Mutating a nanobody against a Pogseptimavirus tail protein

The target was a Pogseptimavirus tail protein: MSVLDQKTYDIILEEGADFGLRLRLKETELQCTQHPVTGNDENCVEVETPINLTYQEFTGSIADSLEDSATDIGSFTFQKTDAVNGVVDMSLGRAEVTAMLPYAQPTRDKYSPRIRFLGYYDVLVRDTQSDVVTRIMQGKVYFSDGVV

The starting binder was this nanobody, numbered sequentially: QVQLVESGGGLVQAGGSLRLSCAASGRTDGILGTGWFRQAQGKEREFVATIDWINGSTYYTNSVKGRFTISRDDATNTVYLQMNSLKPEDTAIYYCAALGFLVNESLGEIEIEIYWGQGTQVTVSS

Computed backbone of the complex, before any changes:
């Protein structure tokens, strides 16, 4: 029995630094020309349109495990820096990063012994008009000690 | 590039059943989830159901709970919508949508894309 690869994006928080990551949300459709005789699609191009984020609310949480009893470690801040054009920035200030330090644990996931495991995160988007919730990101969160 | 092809629409009597299919092809390894949306004549497109490809979680709009079931066949990258106990209010064009995730390394950004199919008509006669 094979295990399917899960699409994840791991985050490394840096000691003493702010964290920031820009997200771009867009829609893509394929637009094709119909062959005048056969009716078959041909000459297809992708058309991209930004998603207007005005009615989209973002949450992102970090927990120490994937279980229901997990301890909440913290939450990312989201700012819609260009909502009409689908741009939102996901961040943690350095004070929040420092406050998470007691949760960091040694790990074998990374080659460097200065990198510790912090927890798991996901990012959820709620459409406030339909109340639909979608997970758009998930992964592991690590903490990197400063370099002397 | 992800391409979505819907099928399974048609005309059915109230109380009947249909199964819609959404086959995904192309760069499917980045797909996080698939959903069904519908648009009745003269109305805005509305959410019907979603399935998360990572953990299998499903979510439904209230008007279809208990009647519609979304499922996925991992081997064929095909998502199904089983529609039972159909009502005339379910008449609409049903669209498949897929949520994709891409790391744009040159910009250091995450791109999150929704890919749309062309739709399949479902008509429920009273």
């Amino acid at each position: 029995m094979s295990v399917l690869d899960q699409k994840t994006y791991d985050i490394i928080l840096e000691e003493g630094a702010d964290f920031g990551l820009r997200l771009r949300l867009k829609e893509t459709e394929l637009q094709c020309t119909q062959h005048p005789v056969t009716g078959n699609d041909e000459n297809c191009v992708e058309v991209e349109t930004p998603i207007n984020l005005t009615y989209q609310e973002f949450t992102g949480s970090i927990a120490d495990s994937l279980e229901d009893s997990a301890t909440d470690i913290g939450s990312f801040t989201f700012q819609k820096t260009d909502a009409v054009n689908g741009v939102v920035d996901m961040s943690l200030g350095r004070a929040e990063v420092t406050a998470m330090l007691p949760y960091a644990q040694p790990t074998r996931d990374k080659y460097s012994p200065r990198i510790r495991f912090l927890g798991y995160y996901d990012v959820l988007v709620r459409d406030t008009q339909s109340d639909v919730v979608t997970r758009i990101m998930q992964g592991k969160v690590y903490f990197s000690d400063g370099v002397v | 590039q992800v391409q979505l092809v819907e099928s399974g629409g048609g005309l059915v009597q109230a109380g009947g059943s249909l199964r819609l299919s959404c086959a995904a092809s192309g760069r499917t390894d980045g797909i996080l989830g698939t959903g069904w949306f519908r648009q009745a004549q003269g109305k805005e497109r509305e959410f019907v159901a979603t399935i998360d490809w990572i953990n299998g979680s499903t979510y439904y709009t209230n008007s279809v709970k208990g009647r519609f079931t979304i499922s996925r066949d991992d081997a064929t990258n095909t998502v199904y919508l089983q529609m039972n106990s159909l009502k005339p209010e379910d008449t609409a064009i049903y669209y498949c949508a897929a949520l994709g995730f891409l790391v744009n390394e040159s910009l250091g950004e995450i791109e999150i894309e929704i890919y749309w199919g062309q739709g399949t008509q479902v008509t429920v006669s009273s």

All structures and binding effects here were computed, not measured.

The first variant carried p.Glu113Thr in CDR3, where the glutamate had formed a salt bridge with target Lys26 but lay near target Glu48. Put simply, the mutation was predicted to make the binder stick more tightly, and this became the running best. Threonine packed against target Lys26, Glu27 and Thr28. Relief from charge repulsion probably outweighed the lost salt bridge.

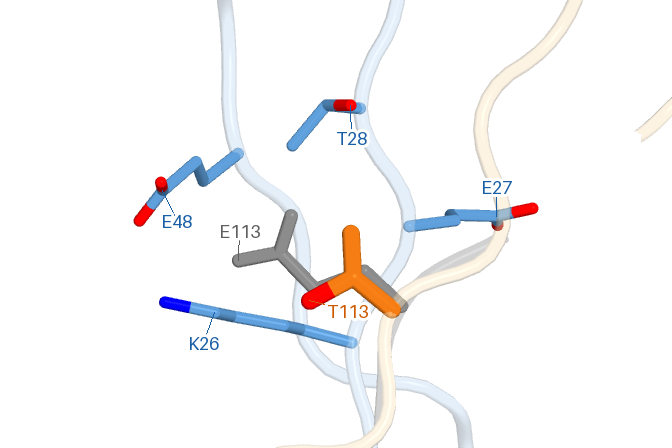
Mutation p.Glu113Thr, old side chain gray and new orange, with target Lys26, Glu27, Thr28 and Glu48 in blue. The close-ups each come from a single predicted structure, whose polar contacts are dashed; the text counts only contacts that most of the models share.

Next came p.Ile54Leu in CDR2 and p.Phe101Met in CDR3. The isoleucine had touched target Lys7 and Gln138, the phenylalanine target Tyr9 and Met137. Together they increased predicted affinity and were kept. Leucine retained target Gln138, while methionine lay against target Thr8 and Tyr9. A flexible chain may fit there better than a ring, though neither mutation was tested alone.

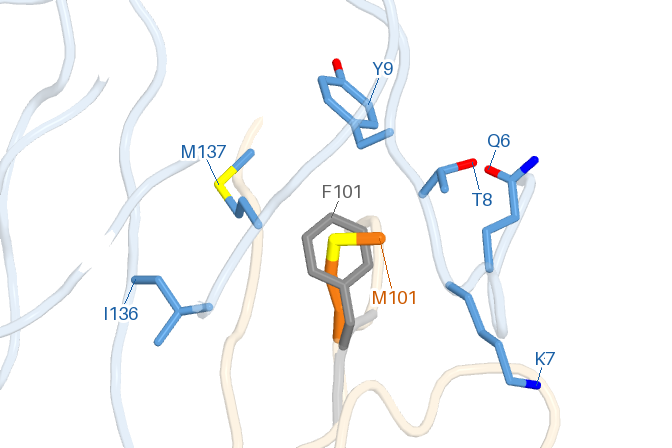
Mutation p.Phe101Met with target Thr8, Tyr9 and Met137.

In CDR3, p.Ile114Leu replaced a side chain resting on target Glu27 and Ile51. The variant showed essentially unchanged predicted binding and was not kept. Leucine lost target Ile51 but preserved backbone hydrogen bonds to target Lys26 and Thr28, suggesting that the lost contact mattered little.

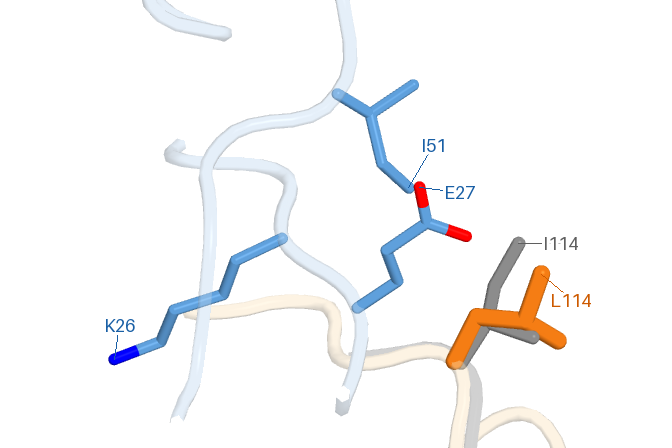
Mutation p.Ile114Leu with target Lys26, Glu27 and Ile51.

In CDR1, p.Thr28Asp altered a residue that only grazed target Lys7. It was predicted to make the binder stick less tightly and was dropped. Aspartate merely brushed target Val3 and Leu4, so the contacts did not explain the loss.

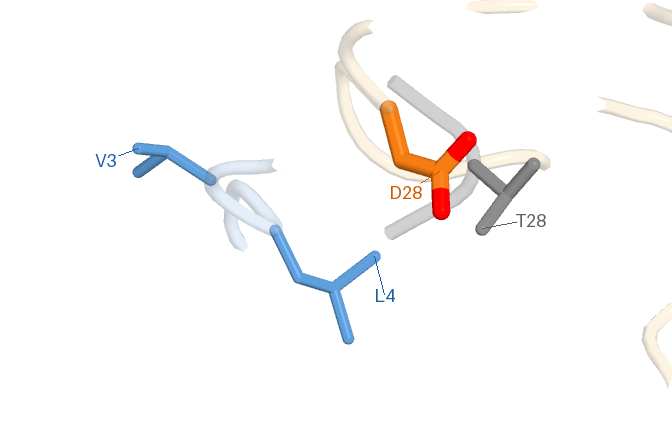
Mutation p.Thr28Asp with target Val3 and Leu4.

The next variant paired p.Asn55Ser, at a CDR2 position without stable contact, with p.Ile110Val in CDR3, where isoleucine nestled among target Tyr9, Leu21, Leu23 and Met137. The pair decreased computed affinity and was discarded. Serine remained unengaged, the shorter valine lost target Tyr9, and binder Gly108 gained a backbone bond to target Arg22. These small shifts did not identify a cause.

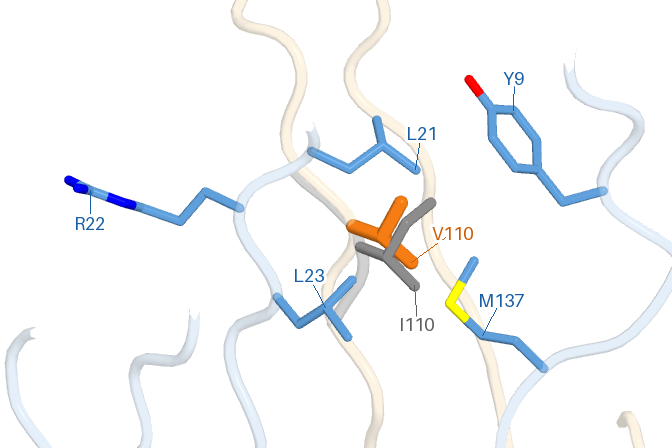
Mutation p.Ile110Val with target Tyr9, Leu21, Leu23 and Met137.

Then p.Leu32Ile, p.Trp53Ala, p.Glu105Tyr and p.Ile114Leu came together, spanning all three CDRs. Binder Leu32 had touched target Lys7 and Ile136, Trp53 target Lys7, and Ile114 target Glu27 and Ile51, while Glu105 had no lasting partner. The variant showed improved predicted binding and became the running best.

Tyrosine packed against target Leu4 and hydrogen-bonded to target Gln6 and, backbone to backbone, Ser2. Nearby, binder Met101 gained a backbone bond to target Gln6, and binder Leu102 reached target Val3 and Asp5. Position 32 kept its partners, alanine nearly released target Lys7, and position 114 again lost target Ile51. A closer hold on the target's N-terminal segment plausibly explained the gain, though no single mutation could be credited.

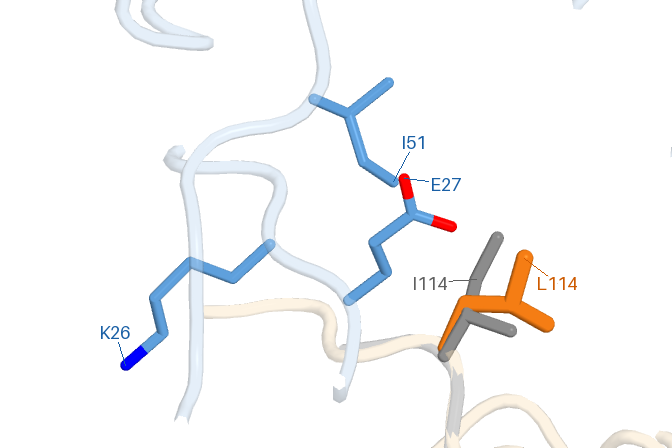
Mutation p.Ile114Leu with target Lys26, Glu27 and Ile51.

In CDR3, p.Gly108Arg replaced a glycine that skimmed target Leu21 and Arg22. The binder was expected to stick much as before, so the running best stood. Arginine bonded to target Arg22 through its backbone, and its long side chain apparently added little.

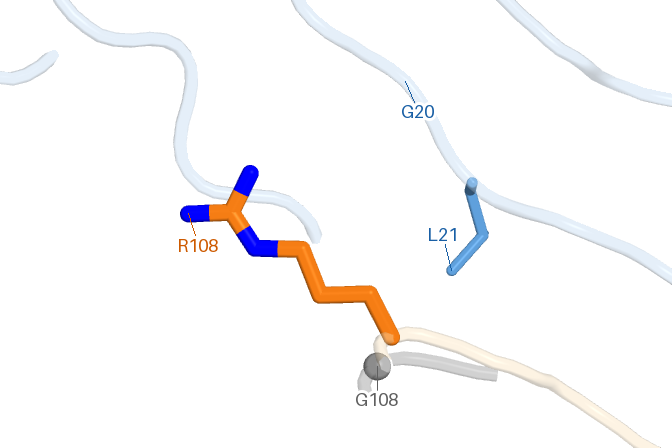
Mutation p.Gly108Arg with target Gly20 and Leu21.

Another variant combined p.Gly108Arg with p.Ile110Val, changing both that lightly engaged glycine and the isoleucine in the hydrophobic patch around target Leu23. The pair left modelled affinity about the same and was not kept. Arginine added a hydrogen bond to the backbone of target Gly20. Valine lost target Tyr9, but binder Tyr105 picked it up, perhaps compensating.

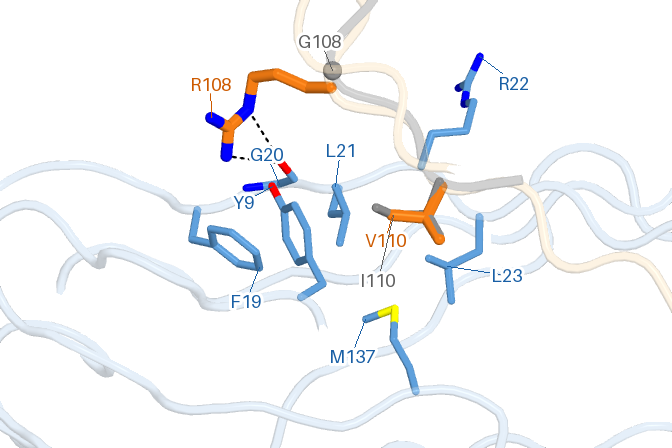
Mutations p.Ile110Val and p.Gly108Arg with target Tyr9, Gly20, Leu21, Arg22 and Leu23.

In CDR3, p.Ser106Ala removed the hydroxyl from a residue in faint contact with target Ser2. The variant showed similar predicted binding and was set aside. Alanine made a backbone bond with that serine, and the hydroxyl seemed dispensable.

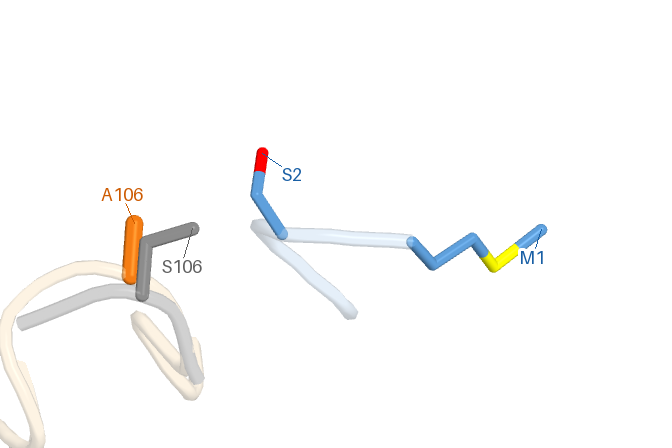
Mutation p.Ser106Ala with target Met1 and Ser2.

Next were p.Asp52Met in CDR2 and p.Leu99Ile, p.Leu102Thr and p.Ile112Arg in CDR3. Binder Asp52 had formed a salt bridge with target Arg135, which binder Leu99 grazed. Binder Leu102 had covered target Val3 to Asp5, and Ile112 target Leu25, Ile136 and Met137. The binder was predicted to stick far less tightly, and the set was rejected.

The nanobody adopted a different pose. Methionine brushed target Tyr9 and Leu21, position 99 disengaged, and threonine met target Arg24 and Lys26, whose backbone bonds to position 112 vanished as arginine reached target Thr8. Losing a salt bridge and placing charge in a hydrophobic site were both plausible causes.

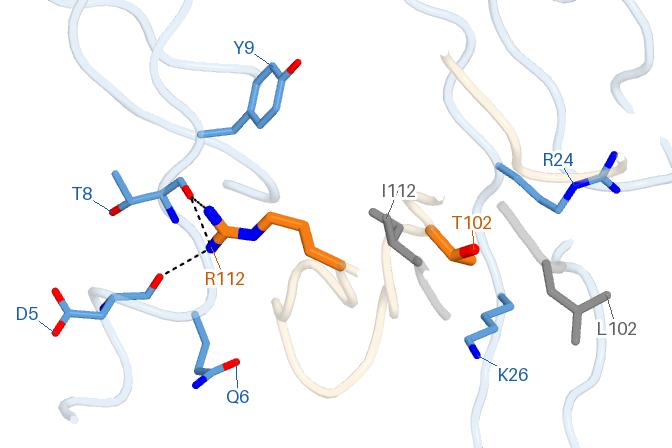
Mutations p.Ile112Arg and p.Leu102Thr, with the old binder overlaid on the new pose, near target Thr8, Arg24 and Lys26.

Pairing p.Asn55Ser with p.Gly108Arg changed two peripheral residues, which had brushed target Arg135 and target Leu21 and Arg22, respectively. This did not appreciably alter computed affinity, and the running best remained. Serine found no partner, while arginine again bonded to target Gly20 and Arg22, apparently for little net benefit.

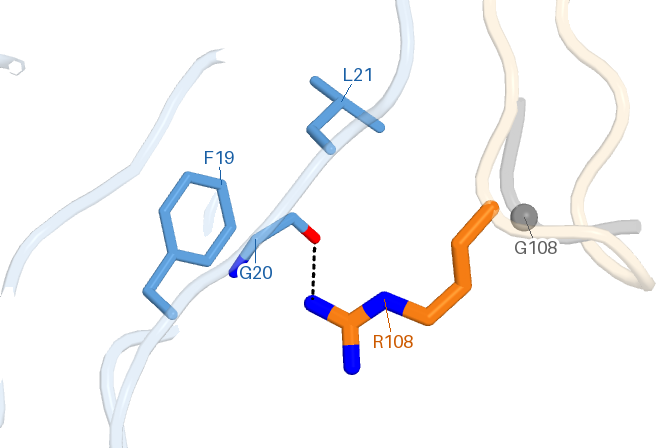
Mutation p.Gly108Arg with target Phe19, Gly20 and Leu21.

The following variant carried p.Leu54Ile, p.Met101Ile, p.Ser106Glu and p.Leu114Ile. Binder Leu54 had touched target Lys7, Thr8 and Gln138, Met101 target Gln6 through Tyr9, Ser106 target Ser2 lightly, and Leu114 target Glu27. It showed reduced predicted binding and was dropped. Position 114 regained target Ile51 and glutamate stayed peripheral, but positions 54 and 101 lost target Thr8. Binder Ile101 touched target Lys7 and Met137 without the backbone bond to Gln6, and binder Arg27 lost its salt bridge to target Asp5. A looser hold on the N-terminal segment was the likely cost.

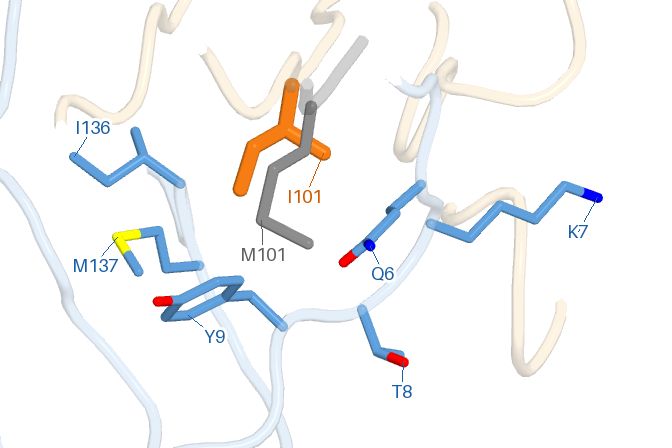
Mutation p.Met101Ile with target Gln6, Lys7, Thr8, Tyr9 and Met137.

Then p.Thr28Met and p.Gly30Ala, at CDR1 positions grazing target Lys7, joined p.Ile112Asp and p.Leu114Tyr, at positions contacting target Leu25 and Glu27, respectively. The binder was expected to stick much less tightly, and none was kept. The CDR1 pair stayed marginal, and tyrosine added target Ile51 and Thr134. Aspartate kept its backbone bonds but lost target Met137, while binder Met101 lost its bond to target Gln6. Burying a carboxylate among hydrophobic residues was probably costly, though it was not tested separately.

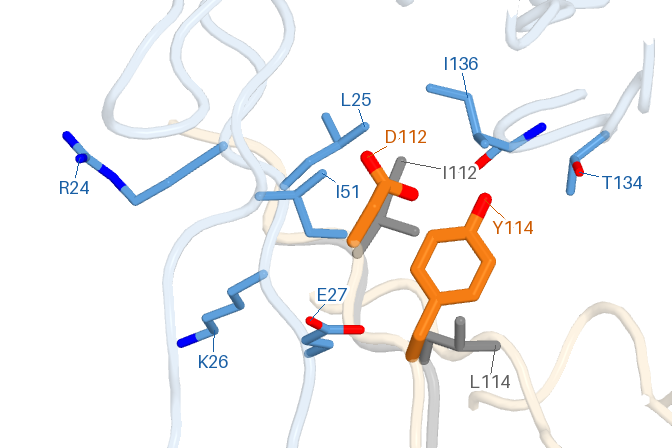
Mutations p.Ile112Asp and p.Leu114Tyr with target Leu25, Glu27, Ile51, Thr134 and Ile136.

The pair p.Ile110Val and p.Ile112Leu altered the isoleucines lying on target Leu23 and Leu25, respectively. It left predicted affinity roughly unchanged and was not adopted. Both kept their backbone bonds, and valine retained target Tyr9 this time. Leucine lost target Met137, which binder Met101 gained. The patch seemed to tolerate modest reshaping by aliphatic side chains.

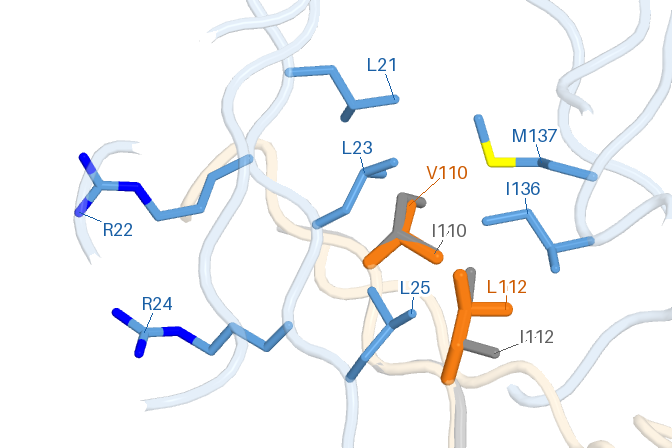
Mutations p.Ile110Val and p.Ile112Leu with target Leu21, Leu23, Leu25, Ile136 and Met137.

Another set comprised p.Asp29Glu, p.Ile32Gly, p.Asn55Tyr and p.Val103Gly. Binder Asp29 had hydrogen-bonded to target Lys7, Ile32 had touched target Lys7 and Ile136, and Asn55 had skimmed target Arg135. Binder Val103 had bonded to the backbone of target Leu4 and contacted Gln6 and Tyr9. The variant showed greatly reduced predicted binding and was discarded. The pose shifted: glutamate kept its bond, but both glycines and the tyrosine made little or no contact, and the salt bridges to target Asp5 and Arg135 broke. The glycines may have both removed packing and loosened the loops.

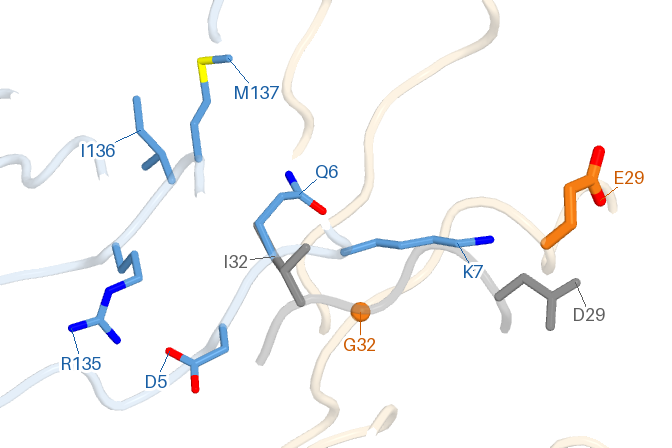
Mutations p.Ile32Gly and p.Asp29Glu with target Asp5, Lys7, Arg135 and Ile136.

Mutations p.Arg27Tyr, p.Asp29Leu, p.Val103Ser and p.Leu114Ile were also combined. Binder Arg27 had paired with target Asp5, Asp29 with target Lys7, Val103 with target Leu4, and Leu114 had rested on target Glu27. The binder was predicted to stick far less tightly, so the running best stayed. Tyrosine lost the salt bridge, leucine the hydrogen bond, and serine kept only target Tyr9, while binder Tyr105 released target Ser2 and Leu4. These combined losses probably outweighed isoleucine's renewed contact with target Ile51.

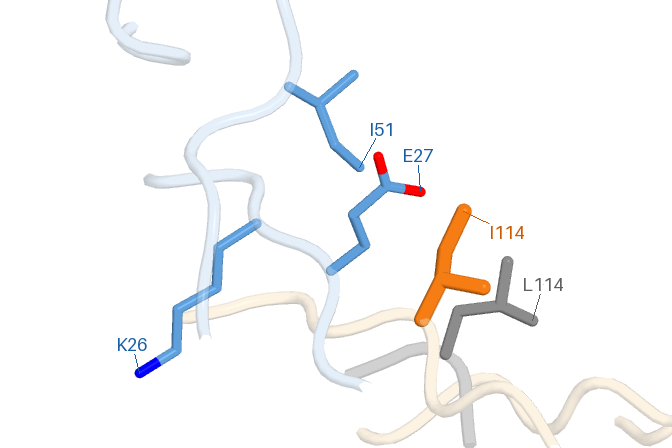
Mutation p.Leu114Ile with target Lys26, Glu27 and Ile51.

The overall best carried p.Leu32Ile, p.Trp53Ala, p.Ile54Leu, p.Phe101Met, p.Glu105Tyr, p.Glu113Thr and p.Ile114Leu. It had a confidently modelled interface and far better predicted binding than the start: QVQLVESGGGLVQAGGSLRLSCAASGRTDGIIGTGWFRQAQGKEREFVATIDALNGSTYYTNSVKGRFTISRDDATNTVYLQMNSLKPEDTAIYYCAALGMLVNYSLGEIEITLYWGQGTQVTVSS

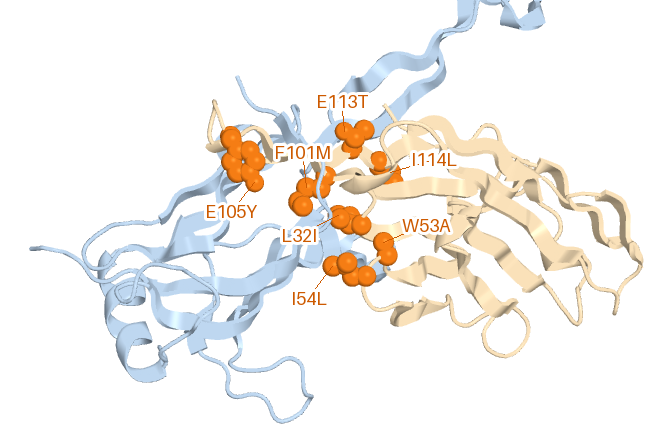
The final complex, target pale blue and binder pale orange, with mutated side chains as orange spheres.

For this target, the predictions favored a CDR3 whose backbone paired with two segments: binder positions 110, 112 and 114 along target Arg22 to Thr28, and binder Met101, Val103 and Tyr105 along target Ser2 to Gln6. They favored aliphatic side chains at binder positions 32, 54, 102, 110, 112 and 114, and neutral threonine at 113. Around these, binder Arg27, Asp52, Glu109 and Glu111 complemented the charges of target Asp5, Arg135, Arg24 and Lys26, respectively.

The predictions disfavored aspartate at binder position 28 and glutamate at 113. On evidence from combined mutations only, they also argued against charge at 112, glycine at 32, glycine or serine at 103, and giving up the salt bridges of binder Arg27 or Asp52.